The starting design was a minibinder of 75 residues, directed against an SRR1-like domain-containing protein from Trichophyton.

Target sequence: MTFPTDFKIDEIVAFACGRIAQTLEDRLSPWTDIIKRRVSYQHGLICTIRKTLSKRMGARGIQCFAQDPAYTTIDYELLKMHAITTIDDPEGFLMIDDTTLVISMAPNIPVKGIIAHTAQPAMIVWDIDNGENTFCTDPTSSRLKEFLDSSYSRTEFPHDPDNFKDVAMYTKLGS

Starting design: MKKVELTKEELEVLKSYREEAYNIVKEESDDPYGGILPGKKAKKVRKKLDKFEENNPKKLKVLERIRKKKNKRKK

Folding the sequences together gives this model.
């Protein structure tokens, strides 16, 4: 992964990763195993990306934040153990700037439009927004699709066919 | 933790955009998680978002002001 010389990331903000502490209703759901695996993958991805950025960019002190309305106090404590600070909606949107990496793998709430209309993150990791007859989460308007195509280069995202398909990494084109 | 300060108008517009987008997606979703849409429904959602944005250019200008606040590092 190659970055411009003035490129810097000092924080990661992840949206809608899902609660880790399952409720009774979650555990009785026929979807519980799928949800549990996706939640674990998304939170693990935050940590993996932080570690990769620290090694490849020499960055120190990358702060990690996560926002999901479904989080409870138990989630706050679990994430804190991994140096991930939970934040209340809408604070995550307000803190994104040009040194932020944003993660939103498969949100069940709309985040892409807000993020892209109100910020220019340094990097974005979320599902590919295409116009073909495929499955999509959190579609964006045509205006936002054009903005991303003109302001970001799309790069390869590590393959993981079991958890998430059609995920891309967007890197902001030169300042 | 850094964050931008929003005016009352800016916060209201941000929430309004989020609410409209949420309602558009939820209206079309049959997925129990509420987020995964077949391509046909995803296209329908995009068209509705396009129409919403076309009809609300002042809201988009307010959101752009928020973006500009964040990008302002120069002195």
């Amino acid at each position: 992964m190659t970055f411009p010389t003035d490129f810097k990331i000092d924080e990661i903000v992840a949206f809608a990763c899902g609660r880790i502490a399952q409720t009774l209703e979650d555990r009785l759901s026929p979807w519980t195993d799928i949800i549990k695996r996706r939640v674990s993958y998304q939170h693990g991805l935050i940590c993996t990306i932080r570690k990769t950025l620290s090694k490849r960019m020499g960055a120190r002190g990358i702060q990690c934040f996560a926002q999901d309305p479904a989080y409870t106090t138990i989630d706050y404590e679990l994430l804190k153990m991994h140096a991930i600070t939970t934040i209340d909606d809408p604070e995550g949107f307000l803190m994104i700037d040009d040194t932020t990496l944003v993660i939103s793998m498969a949100p069940n709430i709309p985040v892409k439009g807000i993020i892209a209309h109100t910020a220019q993150p340094a990097m974005i990791v979320w599902d590919i927004d295409n116009g073909e007859n495929t499955f999509c989460t959190d579609p964006t308007s045509s205006r936002l699709k054009e903005f991303l195509d003109s302001s970001y280069s799309r790069t390869e995202f590590p393959h993981d066919p079991d958890n998430f398909k059609d995920v891309a990494m967007y890197t902001k084109l030169g300042s | 933790m850094k964050k931008v300060e929003l005016t009352k108008e800016e916060l209201e517009v941000l929430k309004s955009y989020r609410e409209e987008a949420y309602n558009i997606v939820k209206e079309e979703s049959d997925d129990p998680y509420g987020g995964i849409l077949p391509g046909k429904k995803a296209k329908k959602v995009r068209k509705k978002l396009d129409k919403f944005e076309e009809n609300n250019p002042k809201k988009l200008k307010v959101l752009e002001r928020i973006r500009k606040k964040k990008n302002k590092r120069k002195k």

Its first helix lay across target P110 to H117, a short strand paired with target C136, the second helix followed target P139 to R143, and the third ran from target H117 toward I96. Below, residues numbered above 75 are the target's, and the rest are the binder's unless marked. All structures and binding effects here are computed estimates, still awaiting experimental testing.

## Variant 1

Y17→I/G34→A was computed to be strongly unfavorable. Y17 had rested against G113 and H117, whereas isoleucine reached only I114, and A34 lacked glycine's faint touch on N108. A flat ring may cover that helix surface better, though losing glycine's flexibility could also have mattered.

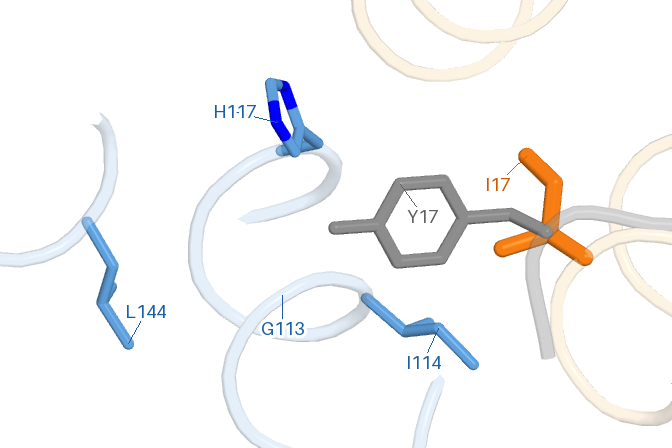
Y17→I near target G113, I114 and H117, with the old side chain gray, the new one orange and target residues blue. In every panel, a dashed line is a polar contact in that particular model; the text goes by what most predictions agree on, which may be fewer bonds.

## Variant 2

R46→A/D50→E/R67→K gave a much poorer predicted binder. Originally, R46 had formed a salt bridge with D129, D50 had hydrogen-bonded to S142, and R67 to the backbone of A116 and H117. The variant could not be placed reliably, so what became of these bonds was unknown.

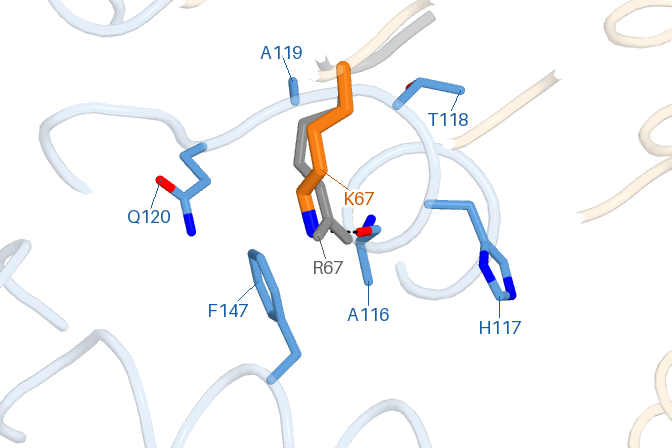
R67→K beside target A116 to Q120 and F147.

## Variant 3

For D50→N/K70→R, the computed effect was very unfavorable. Asparagine lost the hydrogen bonds to S142 and only grazed S141. Arginine kept lysine's bonds to the backbone of F93, I96 and T118 and added others, but the binder shifted. Losing the charged acceptor or accommodating a bulkier cation could each have been costly.

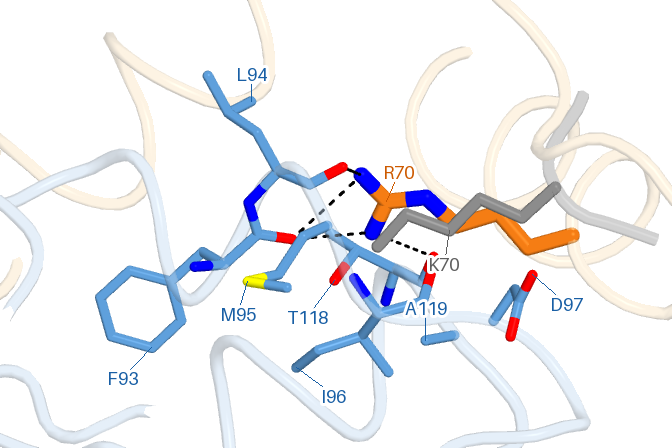
K70→R among target F93 to D97, T118 and A119.

## Variant 4

K2→I/R67→E produced a far poorer predicted binder. Isoleucine gave up the salt bridges to target D10 and D97. Glutamate still touched T118 and A119 but lost arginine's hydrogen bonds, as expected of a carboxylate, which cannot donate to backbone carbonyls. The strand's bond to C136 also disappeared.

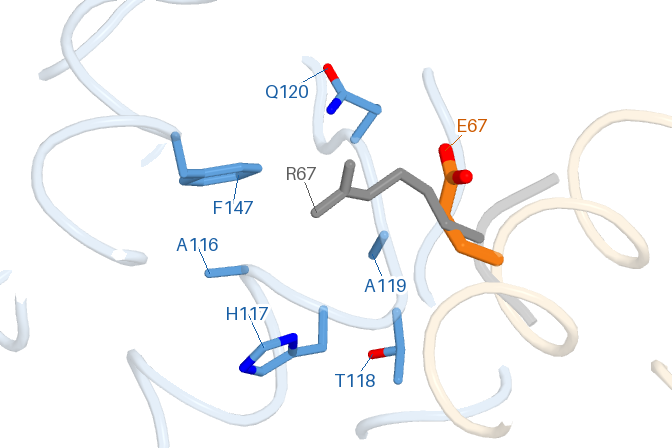
R67→E beside target A116 to Q120 and F147.

## Variant 5

K40→Y/L60→R was computed to be unfavorable. Position 40 had no lasting target contact with either residue. R60 lay against H117 and R143 as leucine had, but brought a positive charge close to R143, making repulsion a plausible cause.

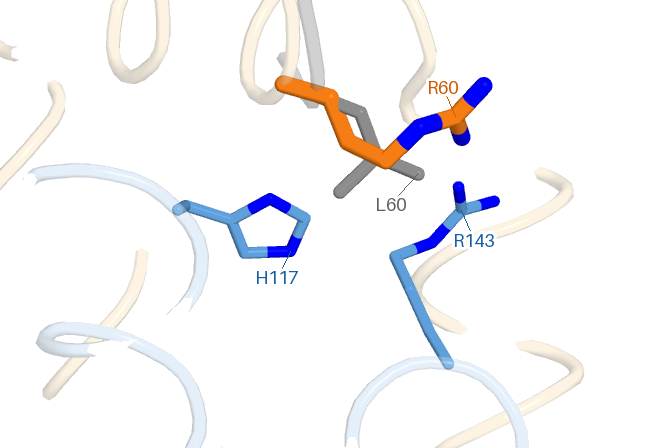
L60→R next to target H117 and R143.

## Variant 6

A much poorer predicted binder came from V45→I/L60→E/L63→R, for which no trustworthy placement emerged. V45 had touched P139, and the leucines had covered H117, T118 and R143. Charging both leucine positions may have spoiled that patch, even with glutamate offering R143 an opposite charge.

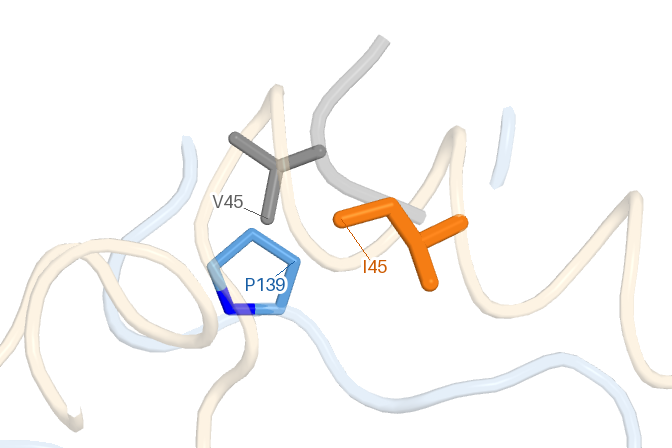
V45→I near target P139, with the variant overlaid on the earlier design's pose.

## Variant 7

A21→V/Y33→F was computed to be about neutral, so the starting design remained the current lead. Valine kept alanine's contact with P110. Phenylalanine left target W31 and I35 and merely brushed N108, suggesting that the tyrosine's contacts were dispensable.

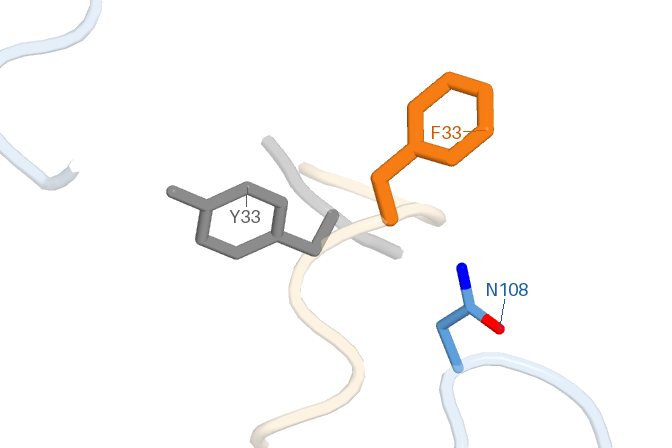
Y33→F near target N108, with the old binder overlaid on the new pose.

## Variant 8

With V25→L/L63→T, the design became a far poorer predicted binder whose position on the target was uncertain. V25 had made no consistent contact, while L63 had covered H117 and T118. Shorter, polar threonine might cover them poorly, although a larger residue at 25 might also have disturbed the fit.

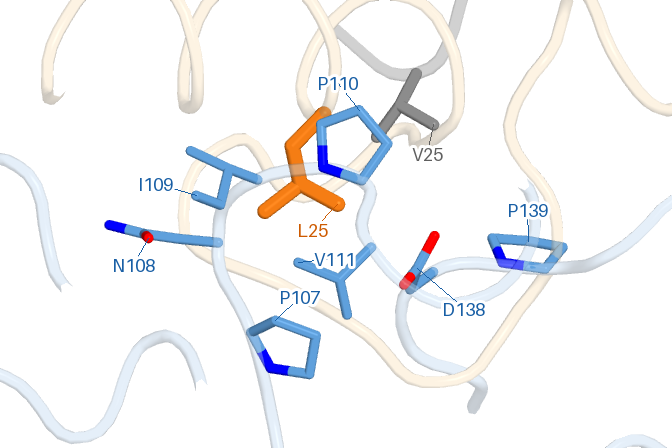
V25→L near target P107 to V111, D138 and P139, with the variant overlaid on the earlier design's pose.

## Variant 9

L11→R/L37→I/N71→K was computed to be favorable and became the current lead. Leucine 11 had scarcely reached P90, whereas arginine formed a salt bridge with E91. I37 kept the backbone bond to C136 and leaned on that residue instead of P139, which V25 and L49 now touched. Position 71 still only skimmed Q120. The charge pairing and isoleucine's preference for strands could both have helped.

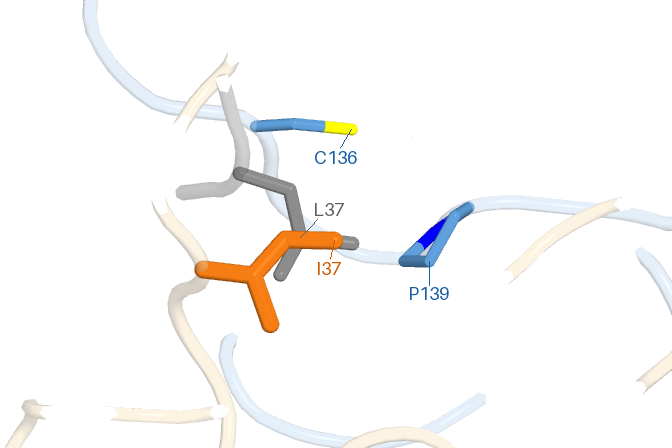
L37→I beside target C136 and P139.

## Variant 10

L6→M/R18→K yielded a better predicted binder and replaced the current lead. Methionine retained the contact with L94. Lysine preserved the D89 salt bridge and I114 contact while also lying along D89 and P110. L14 gained contact with L94 and I114, and I37 with P139, so the benefit may have come from closer nonpolar packing.

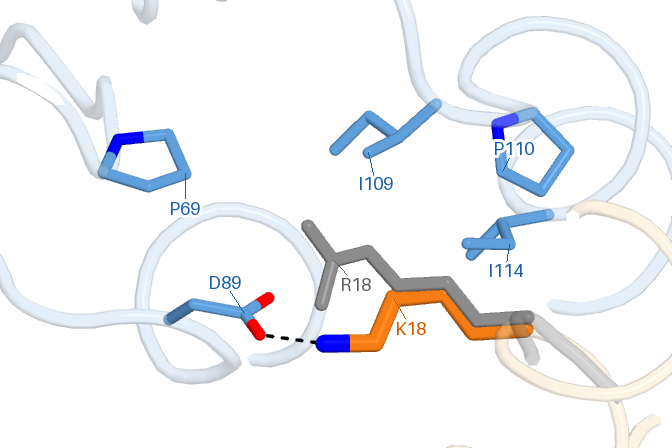
R18→K near target D89, P110 and I114.

## Variant 11

The computed effect of I37→L/E53→D was strongly unfavorable. Leucine kept the backbone bond to C136 but no longer nestled against it. Aspartate held on to H117 while losing glutamate's hydrogen bond to S141 and salt bridge with R143, probably because it is one carbon shorter.

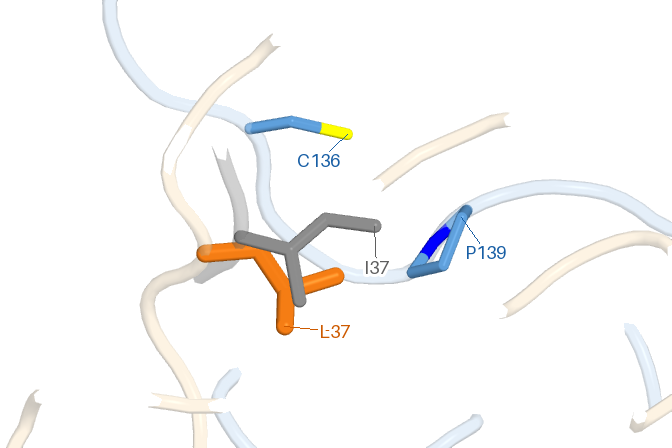
I37→L beside target C136 and P139.

## Variant 12

R11→Y/A21→S/L63→I made a much poorer predicted binder. The binder moved, and none of the new residues stayed in contact with the target. Gone were R11's salt bridge with E91, A21's contact with P110 and L63's cover of H117 and T118. The movement obscured which change was responsible.

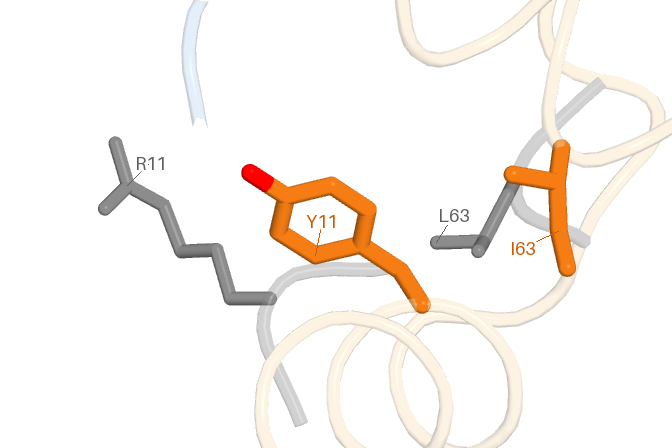
R11→Y and L63→I, with the old binder overlaid on the new pose and no target residue near enough to draw.

## Variant 13

R46→A/R67→K was computed to be unfavorable. Alanine hardly reached S141, where arginine had rested. K67 kept the bond to the A116 backbone but lost those to T118 and A119, perhaps because lysine cannot spread its donors as arginine does. The larger loss in variant 2 hinted that D50→E added harm, though that comparison involved a different lead.

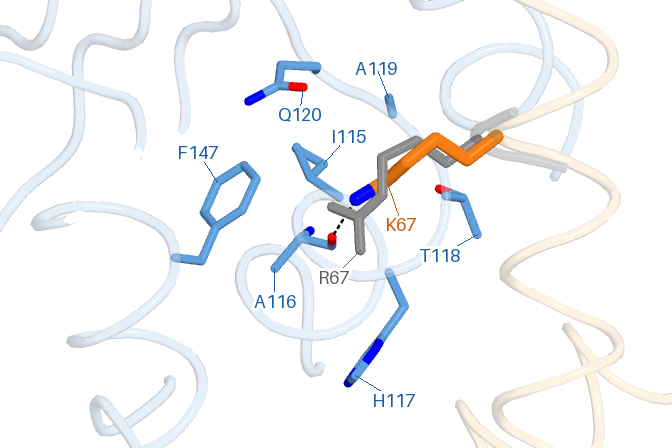
R67→K beside target I115 to Q120 and F147.

## Variant 14

E53→L/R73→K resulted in a far poorer predicted binder. Leucine still touched H117 but could neither hydrogen-bond to H117 and S141 nor pair with R143. K73 kept the D97 salt bridge and added one with D98, so the lost glutamate was the likelier cause.

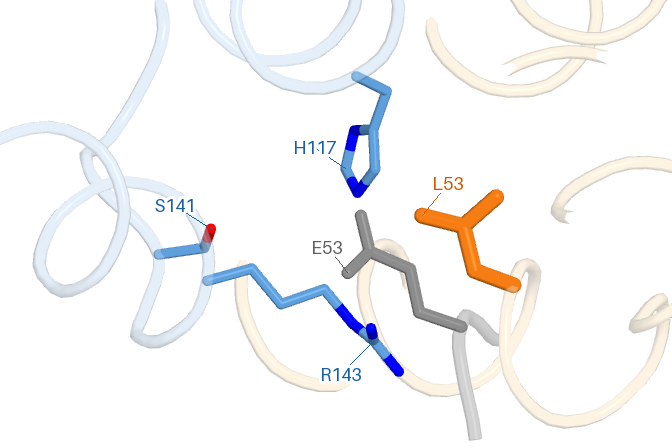
E53→L among target H117, S141 and R143.

## Variant 15

R11→M/E53→D/K70→Y was computed to be highly unfavorable. Methionine touched P90 and L94 but forfeited the E91 salt bridge, and aspartate met R143 without glutamate's polar bonds. Tyrosine bonded to the backbone of L94 and I96, losing lysine's links to F93 and T118. Any of these losses could have contributed.

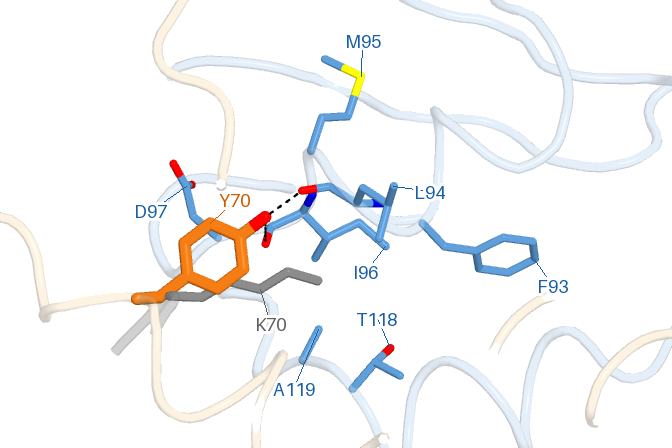
K70→Y among target F93 to D97, T118 and A119.

## What the predictions favor

Variant 10 was the best predicted binder, with a confidently modelled interface. It carried L6→M/L11→R/R18→K/L37→I/N71→K relative to the start.

Final design: MKKVEMTKEEREVLKSYKEEAYNIVKEESDDPYGGIIPGKKAKKVRKKLDKFEENNPKKLKVLERIRKKKKKRKK

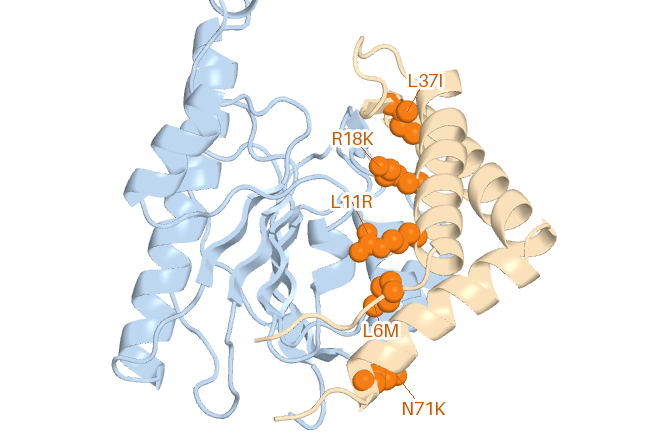
The final complex, with the target pale blue, the binder pale orange and side chains differing from the start as orange spheres.

Every variant combined changes, so preferences at single positions remain inferences. The predictions favor cations facing the target's acidic edge, with R11 at E91 and K18 at D89. They favor nonpolar cover of L94, P110 and I114 from M6, L14 and A21, where valine also seemed tolerated, and a strand carrying I37 against C136.

Around target H117, they favor the Y17 ring, leucines at 60 and 63, and a glutamate at 53 long enough to reach S141 and R143 as well. D50 suits the donors of S142, while R67 and K70 suit the exposed backbone around A116 to A119 and F93 to I96.

They argue against shortening or neutralizing E53, charging the leucine patch, or placing a cation beside R143. Even conservative replacements at 50, 63, 67 and 70 appeared only in poorer predicted binders, suggesting that this target needs the right side-chain length and shape as well as the right charge.